# Fitting a nanobody to a helix and a strand edge

The site on this Bacillus AMP-binding enzyme poses a mixed chemical problem. A helix presents leucines among polar and charged side chains, while a neighbouring strand and loops offer backbone groups and more hydrocarbon. A binder has to cover the greasy parts while making up for the water it strips from the polar ones.

Target sequence: QIKIRGYRVELGEVSNQLLEHKNVQQAVVIDQVDSNGKKFLCAYIVVDDEKVMGSIREYLAQKLPEYMIPQYFVKLEKLPLTPNGKIDRKVLPEPKLIEDDKSLN

Starting nanobody: DVQLVESGGGLVQAGGSLGLSCAASGTISSIYAMGWYRQAPGKQREMVATSYSNGSTNYADSAKGRFTISRDNAKNTVYLQMNSLKPEDTAVYYCNYIVNGYDSISAKYWGQGTQVTVSS

The predicted pose of the binder on its target:
Amino acid sequence: QIKIRGYRVELGEVSNQLLEHKNVQQAVVIDQVDSNGKKFLCAYIVVDDEKVMGSIREYLAQKLPEYMIPQYFVKLEKLPLTPNGKIDRKVLPEPKLIEDDKSLN
Amino acid sequence: DVQLVESGGGLVQAGGSLGLSCAASGTISSIYAMGWYRQAPGKQREMVATSYSNGSTNYADSAKGRFTISRDNAKNTVYLQMNSLKPEDTAVYYCNYIVNGYDSISAKYWGQGTQVTVSS
Repeated sequence: QIKIRGYRVELGEVSNQLLEHKNVQQAVVIDQVDSNGKKFLCAYIVVDDEKVMGSIREYLAQKLPEYMIPQYFVKLEKLPLTPNGKIDRKVLPEPKLIEDDKSLN
Repeated sequence: DVQLVESGGGLVQAGGSLGLSCAASGTISSIYAMGWYRQAPGKQREMVATSYSNGSTNYADSAKGRFTISRDNAKNTVYLQMNSLKPEDTAVYYCNYIVNGYDSISAKYWGQGTQVTVSS
């Protein structure tokens, strides 16, 4: 459980709602901190239809209050796991770096 | 890992009933949801019924009043009782578990499917 904009958020609730979508096969939601020290949510999802990425935010908006909706959604081919089955955060793409790369080009 | 096996499919006349079951085997940590989906030829897979760990259920409009989902938590088994079957219920029925792992990872497991055919 973490706080986003003063609200308590259980990350597992967000990931479970993502899995309710028929085309989402795996998900994990990671809290991150921006350069101003504000927390935000990033969802890393494995989907079987890439078109889901264009509608997944609206899908969640119908299920969850706004403060629980991740700011970024990142498609992965598979979730990176450590040998003991935990998420390997070191190899997760950072959504801000992807956006910064686009703006620099 | 987790394997799901459906049973109970078959051929039935319209107006009849079938009961499906789906048993999970393997190491299962925390089950968030157990459910049934179906896929008719040429159509996309659609939700039929879902049973949540908090005891709530959700049914597709096409299933309400005719189908009942239930579960046996001790056996990690979910059931679908289908009554008043119609030819449009003909499909491959898949069970589906949503399981929580470490770090609040959510993952979906599917069975291989069982054919339900409703003749007129």

Each variant carries replacements chosen by a script and is compared with the running best, initially the starting nanobody. Structures and outcomes are all computed, so every change in binding is a prediction, never a measurement. Numbering is sequential along each chain, with no antibody scheme. Target residues are labelled as such, and all others belong to the nanobody, whose binding loops are CDR1, CDR2 and CDR3.

## 1. Ser104→Trp/Ile105→Tyr

What do two adjacent aromatic rings do in CDR3?

Result: The modelled interaction gets weaker. Trp104 keeps serine's contact with target Leu11 and backbone hydrogen bond to target Ser15, and adds target Gly12. Tyr105 stays against target Ile87 but trades target Val28 for Leu79 and Leu81. The added bulk may fit poorly, though neither replacement can be blamed alone.

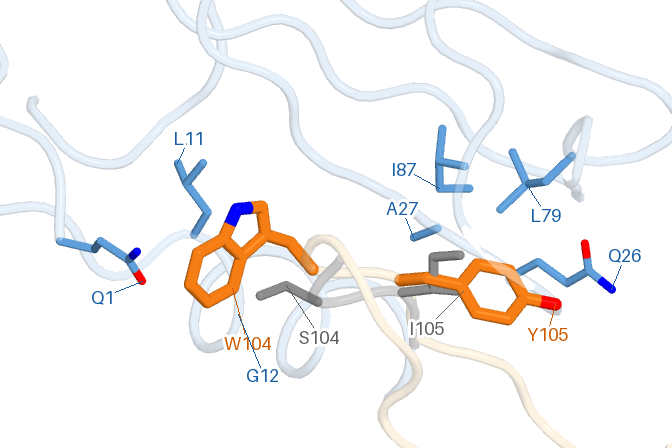
Ser104→Trp/Ile105→Tyr near target Leu11, Gly12, Leu79 and Ile87, with old side chains gray, new ones orange and target residues blue. Only one of the repeated predictions is pictured each time, with dashes for its possible hydrogen bonds; the text goes by what most predictions agree on, which may be fewer bonds.

## 2. Ser106→Ala

Does removing a hydroxyl from CDR3 matter?

Result: Computed binding goes up, and Ala106 joins the running best. Serine's side-chain hydrogen bonds to target Ser15 and Asn16 disappear, while alanine still rests against target Ser15 and Leu19 and pairs its backbone with target Ala27. Perhaps those side-chain bonds do not repay the cost of taking a hydroxyl out of water.

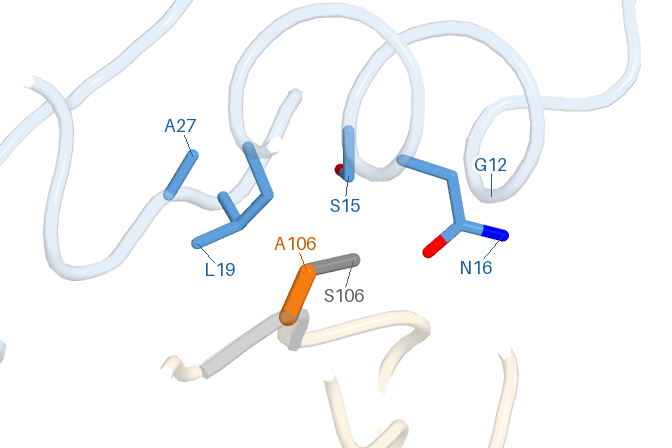
Ser106→Ala beside target Ser15, Asn16, Leu19 and Ala27.

## 3. Asp103→Gly/Lys108→Tyr

What happens when CDR3 exchanges two charged residues for neutral ones?

Result: The predicted loss is large. In the running best, Asp103 lies against target Lys86 and Ile87 and bonds to the latter's backbone, while Lys108 hydrogen-bonds to the backbone of target Leu19, His21 and Val24. The variant cannot be placed reliably, but neither new residue seems equipped to reproduce those bonds.

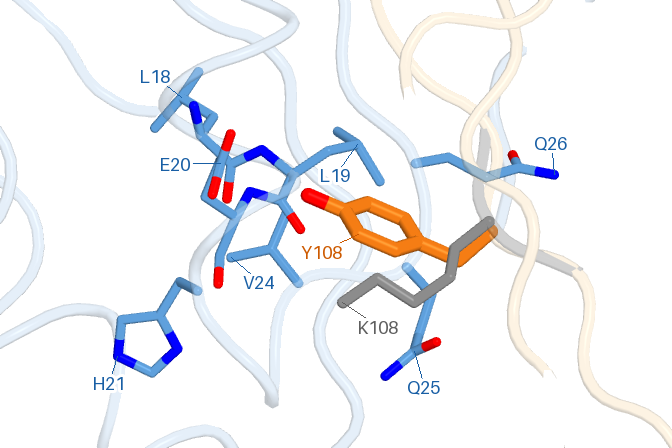
Lys108→Tyr laid onto the earlier design's pose, near target Leu19, His21 and Val24.

## 4. Ser104→Pro/Ile105→Val

How does CDR3 respond to a rigid proline and a shorter neighbour?

Result: Predicted affinity decreases sharply, and the binding geometry becomes uncertain. Ser104 uses its backbone to bond to target Ser15, and Ile105 touches target Val28 and Ile87. Proline lacks a backbone NH and restricts loop shape, making it a plausible but unproven cause.

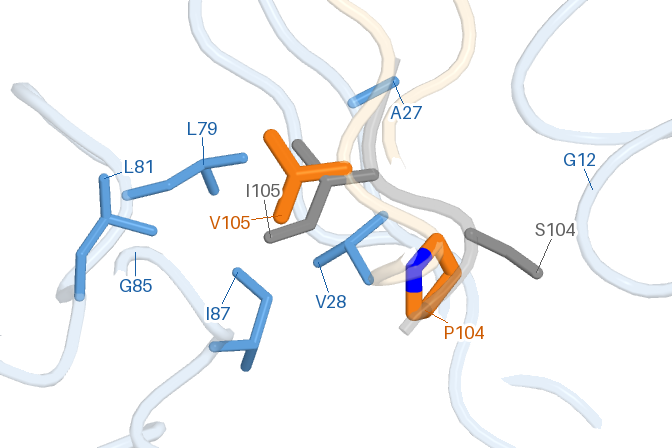
Ser104→Pro/Ile105→Val near target Gly12, Val28 and Ile87.

## 5. Ile98→Val/Tyr102→Ser

What comes of shrinking two CDR3 side chains?

Result: The variant comes out far behind in the prediction. Ile98 covers target Leu19, and Tyr102 lies along target Gly85 and Lys86. Smaller residues may cover less surface, but without a dependable structure their contacts and separate effects are unknown.

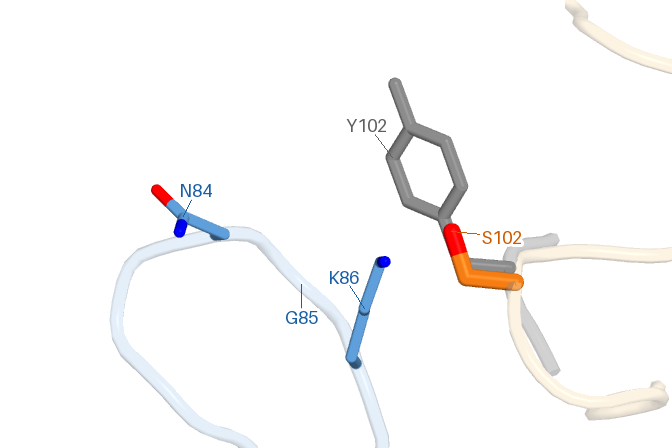
Tyr102→Ser beside target Asn84, Gly85 and Lys86.

## 6. Ser104→Arg

Does a long, positive side chain suit this CDR3 position?

Result: Computed binding goes down. Arginine still touches target Leu11, but the backbone hydrogen bond to target Ser15 is gone. Accommodating it may shift the loop, which is how a side-chain replacement can cost a backbone bond.

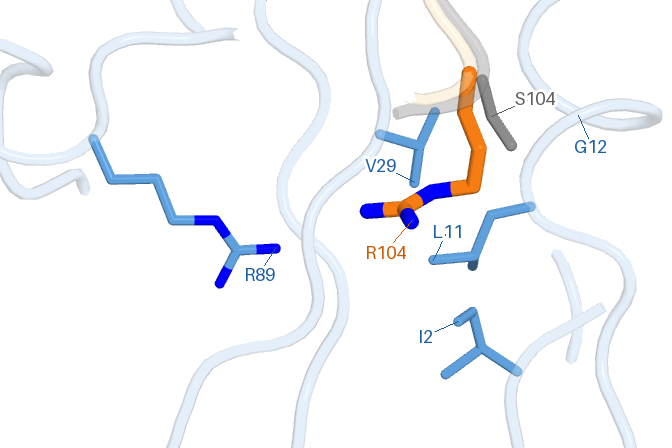
Ser104→Arg near target Leu11, Gly12, Val29 and Arg89.

## 7. Tyr52→Phe/Asn100→Ala

What if CDR2 and CDR3 each become less polar?

Result: The modelled interaction gets much weaker, with no trustworthy arrangement of the complex. Tyr52 hydrogen-bonds to target Glu20 and Asn100 to target Asn16, both on the helix. The replacements remove the bonding groups, suggesting that at least one of these links matters.

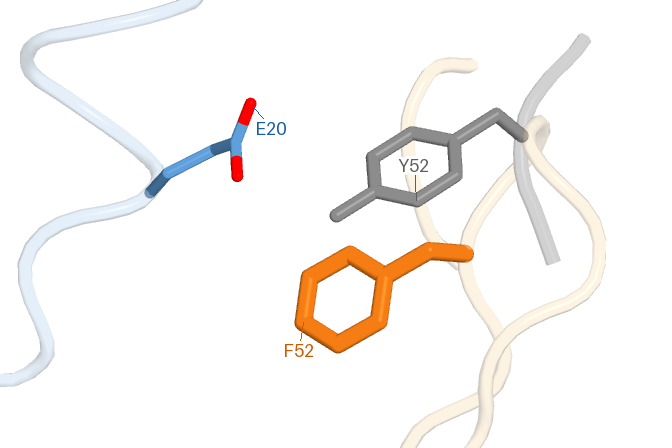
Tyr52→Phe beside target Glu20.

## 8. Ser104→His/Ile105→Tyr

How does Tyr105 fare in CDR3 with histidine next door?

Result: Predicted affinity is about unchanged, and the running best stays. His104 keeps the backbone bond to target Ser15 and touches target Gly12 in place of Leu11. Tyr105 retains target Val28 and Ile87 while adding target Leu79 and Leu81. Losses elsewhere, including framework Trp110's hydrogen bond to target Gln25, may offset that packing.

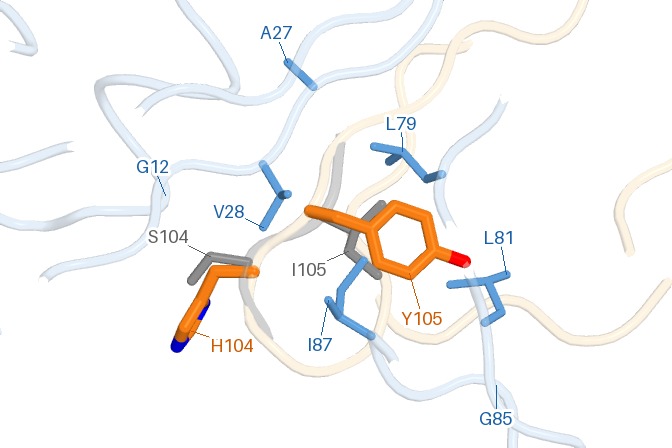
Ser104→His/Ile105→Tyr among target Gly12, Val28, Leu79, Leu81 and Ile87.

## 9. Tyr32→Lys

What does a positive charge do in place of this CDR1 ring?

Result: Computed binding drops steeply. Tyrosine lies against target Asn16 and Glu20 and hydrogen-bonds to the glutamate. Lysine could in principle form a salt bridge there, yet finds no lasting contact. Tyr52 also loses target Glu20, and Asn100 its bond to target Asn16, so the ring may organize this whole patch.

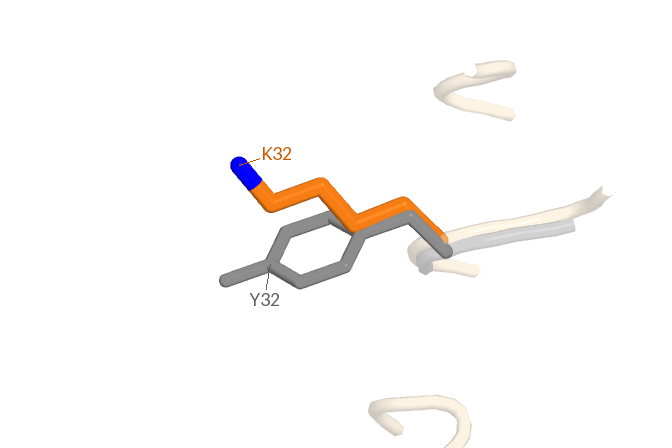
Tyr32→Lys with the old binder laid onto the new pose, and no target residue close enough to draw.

## 10. Tyr32→Arg

Does arginine behave differently at the same position?

Result: It too brings a large predicted loss. No reliable complex emerges to show what replaces tyrosine's contacts with target Asn16 and Glu20. Together, the two variants suggest that a complementary charge cannot substitute for the ring and its hydroxyl.

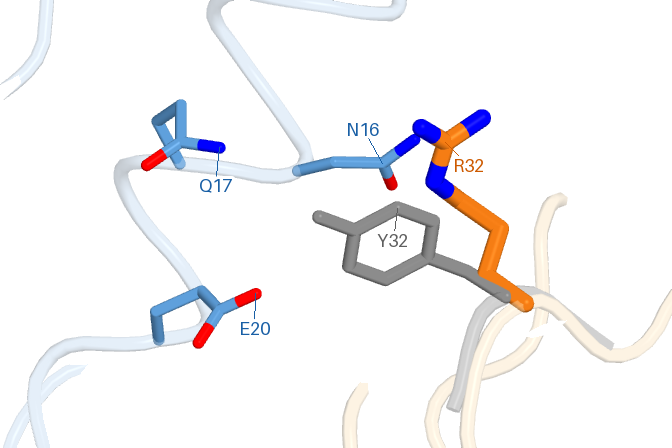
Tyr32→Arg laid onto the earlier design's pose, near target Asn16, Gln17 and Glu20.

## 11. Asp103→Thr

How does a neutral, branched residue compare with this CDR3 aspartate?

Result: Predicted affinity decreases greatly, and the nanobody's placement is unresolved. Aspartate touches target Lys86 and Ile87 and bonds to the backbone of the latter. Threonine may lack the geometry for that bond, or the charge that suits a nearby lysine.

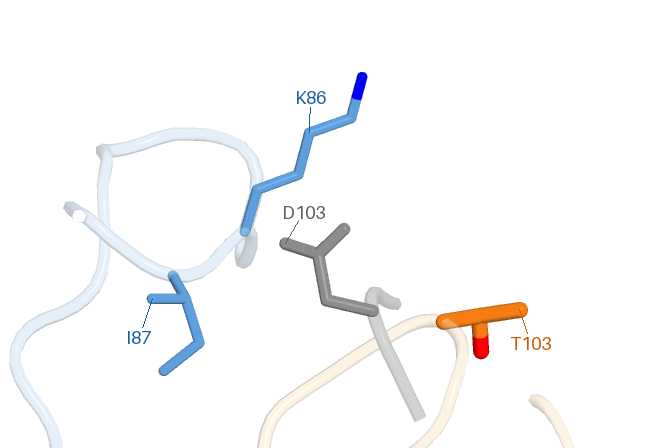
Asp103→Thr laid onto the earlier design's pose, beside target Lys86 and Ile87.

## 12. Ile105→Leu

Does moving a side-chain branch in CDR3 make a difference?

Result: Computed binding holds roughly level, so isoleucine stays. Leucine only grazes the hydrophobic patch where isoleucine meets target Val28 and Ile87. Ser104 gains a hydrogen bond to the backbone of target Val29, while Asp103 loses its bond to target Ile87 and contact with target Lys86. These shifts may cancel.

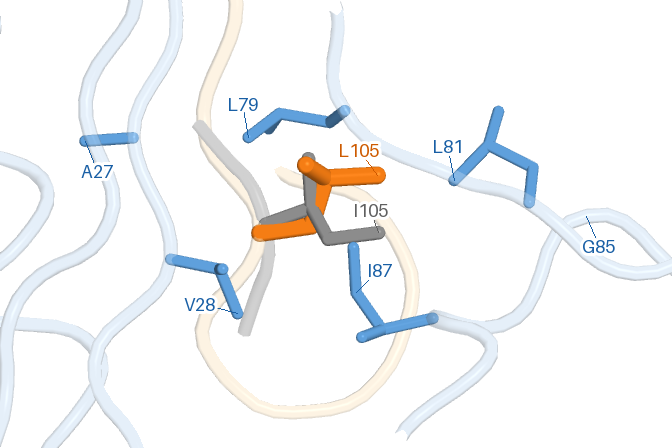
Ile105→Leu among target Val28, Leu79, Leu81 and Ile87.

## 13. Ala107→Ile

What does a larger hydrophobic residue do further along CDR3?

Result: The modelled interaction gets stronger, and Ile107 is carried forward. Alanine scarcely reaches the target, whereas isoleucine rests on target Gln26. Ser104 gains a bond to the backbone of target Val29, and contact with target Lys86 passes from Asp103 to Ile105. Isoleucine's preference for extended backbone may also steady the pairing with the target strand.

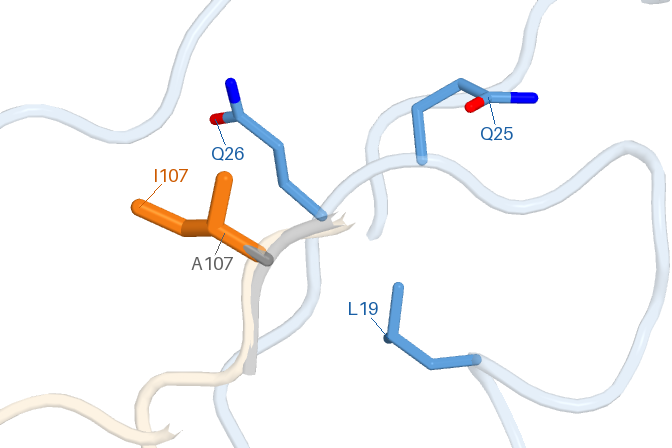
Ala107→Ile beside target Leu19, Gln25 and Gln26.

## 14. Asn100→Arg

What follows when a short CDR3 amide becomes a long cation?

Result: The variant comes out behind in the prediction. Asparagine hydrogen-bonds to target Asn16, while arginine settles on no target partner. The shorter side chain probably matches the distance better.

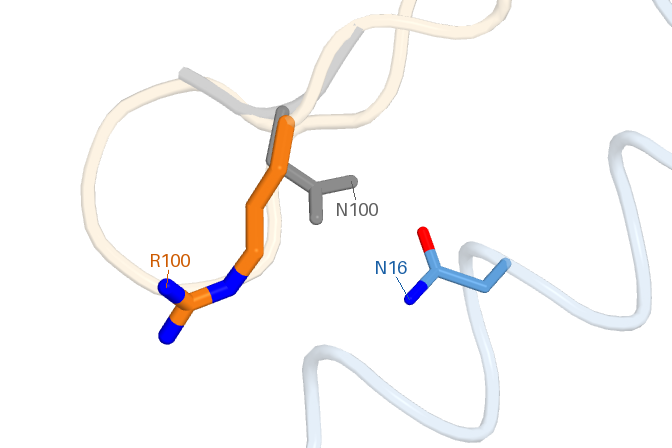
Asn100→Arg beside target Asn16.

## 15. Ser104→Val/Ile107→Asn

What if one CDR3 position turns nonpolar and another polar?

Result: There is a large predicted loss. Val104 touches target Gly12 but gives up serine's contact with target Leu11 and bonds to target Ser15 and Val29. Asn107 replaces packing against target Gln26 with a hydrogen bond, and Trp110 loses its bond to target Gln25. The new bond apparently cannot compensate, though either replacement could drive the loss.

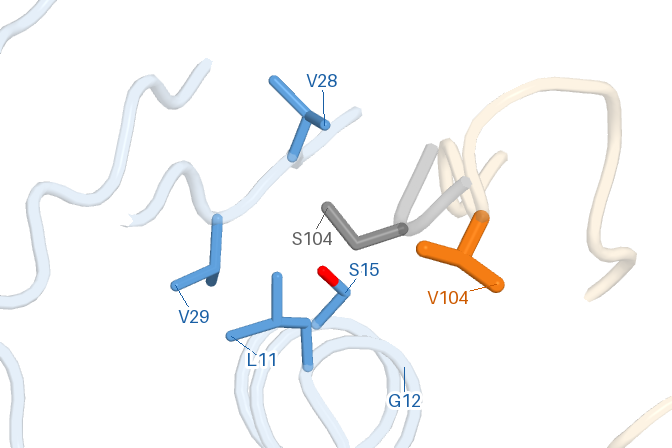
Ser104→Val near target Leu11, Gly12, Ser15 and Val29.

## 16. Tyr102→Gly/Ala106→Arg

How does CDR3 handle less bulk at one position and more at another?

Result: Predicted affinity decreases. Glycine loses tyrosine's contacts with target Gly85 and Lys86. Arg106 keeps alanine's contacts, reaches target Gly12 and bonds to target Asn16, but Asn100 loses its own bond to that residue. Arginine may merely displace an existing partner, although its effect is not isolated.

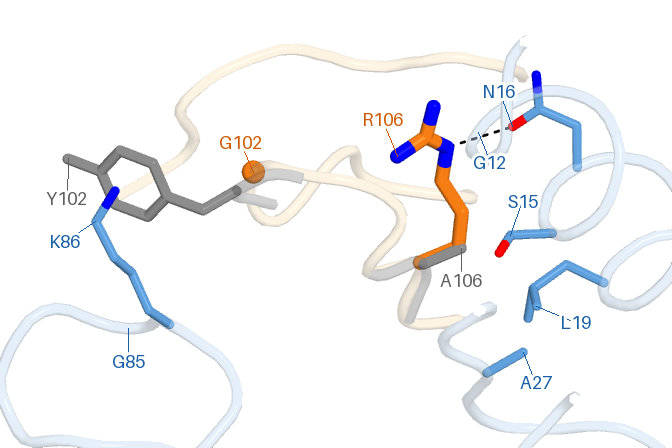
Tyr102→Gly/Ala106→Arg near target Gly12, Asn16, Gly85 and Lys86.

## 17. Val99→Ile/Lys108→Arg

Do two conservative CDR3 replacements shift the balance?

Result: They bring a predicted gain, and both enter the running best. Arg108 preserves lysine's bonds to the backbone of target Leu19, His21 and Val24, its packing against target Leu19 and Gln25, and its backbone pairing with the latter. It also reaches target Lys22. Arginine's broad hydrogen-bonding group may suit the carbonyls at the helix end. Position 99 has no persistent target contact before or after, but could contribute indirectly.

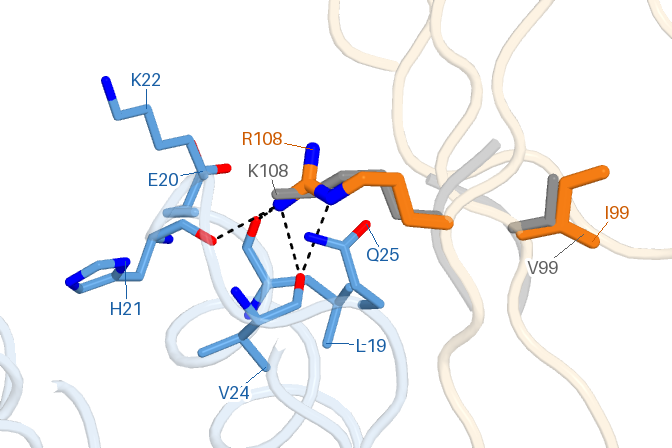
Val99→Ile/Lys108→Arg with target Leu19, His21, Lys22, Val24 and Gln25.

## 18. Tyr102→Gly/Ile105→Val

What happens when Gly102 is paired with a shorter residue at 105 in CDR3?

Result: The modelled interaction is about as strong as before, and neither replacement is kept. Gly102 only brushes target Gly85. Val105 holds target Val28 and Leu81 but releases target Lys86 and Ile87, while Asp103 regains that lysine. The contacts do not readily explain the tie, which hints that the partner replacements mattered more in variants 4 and 16.

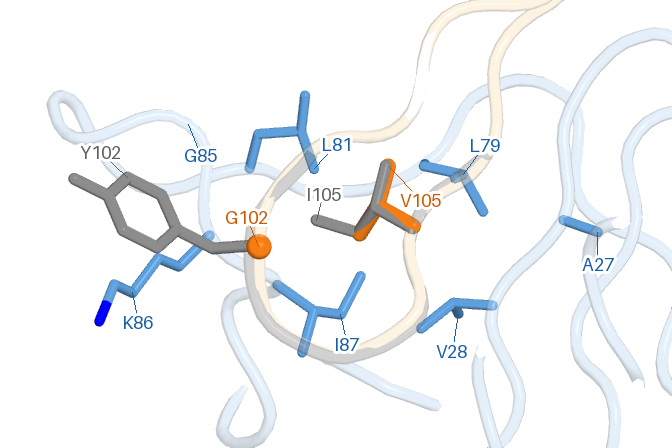
Tyr102→Gly/Ile105→Val near target Val28, Leu81, Gly85, Lys86 and Ile87.

## What this target wants from a binder

The overall best is variant 17, which carries Val99→Ile/Ser106→Ala/Ala107→Ile/Lys108→Arg. It comes out far ahead of the start in the prediction, with a confidently modelled interface.

Final nanobody: DVQLVESGGGLVQAGGSLGLSCAASGTISSIYAMGWYRQAPGKQREMVATSYSNGSTNYADSAKGRFTISRDNAKNTVYLQMNSLKPEDTAVYYCNYIINGYDSIAIRYWGQGTQVTVSS

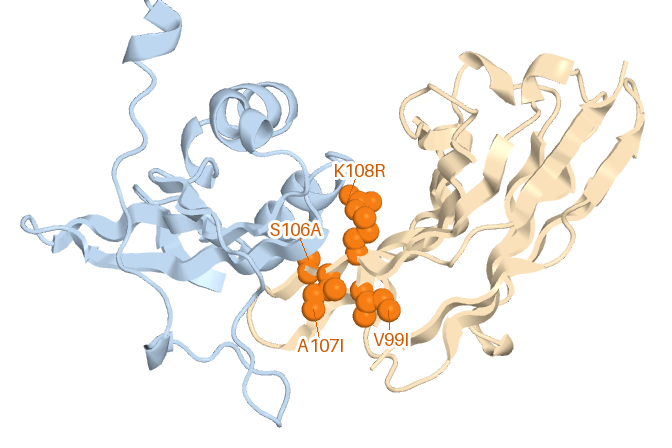
The whole final complex, with the target pale blue, the binder pale orange and side chains that differ from the start as orange spheres.

The predictions favor a CDR3 that pairs its backbone with the target strand through positions 106 and 108. Along that stretch they prefer small, nonpolar alanine at 106, isoleucine at 107 against target Gln26, and a long hydrogen-bond donor at 108, where arginine does best in company with Ile99.

Along the target helix, they favor keeping Tyr32 and Asn100, and probably Tyr52 and Ile98, which are changed only in pairs. In the middle of CDR3, they favor aspartate at 103, a residue such as serine at 104 that preserves the backbone bond to target Ser15, and a hydrophobic side chain at 105. Size at 105 and the ring at 102 appear more negotiable.

The predictions argue against lysine or arginine at 32, arginine at 100 or 104, threonine at 103 and, less certainly, proline or valine at 104. They also discourage keeping every hydrogen bond for its own sake, since position 106 fares better without its hydroxyl.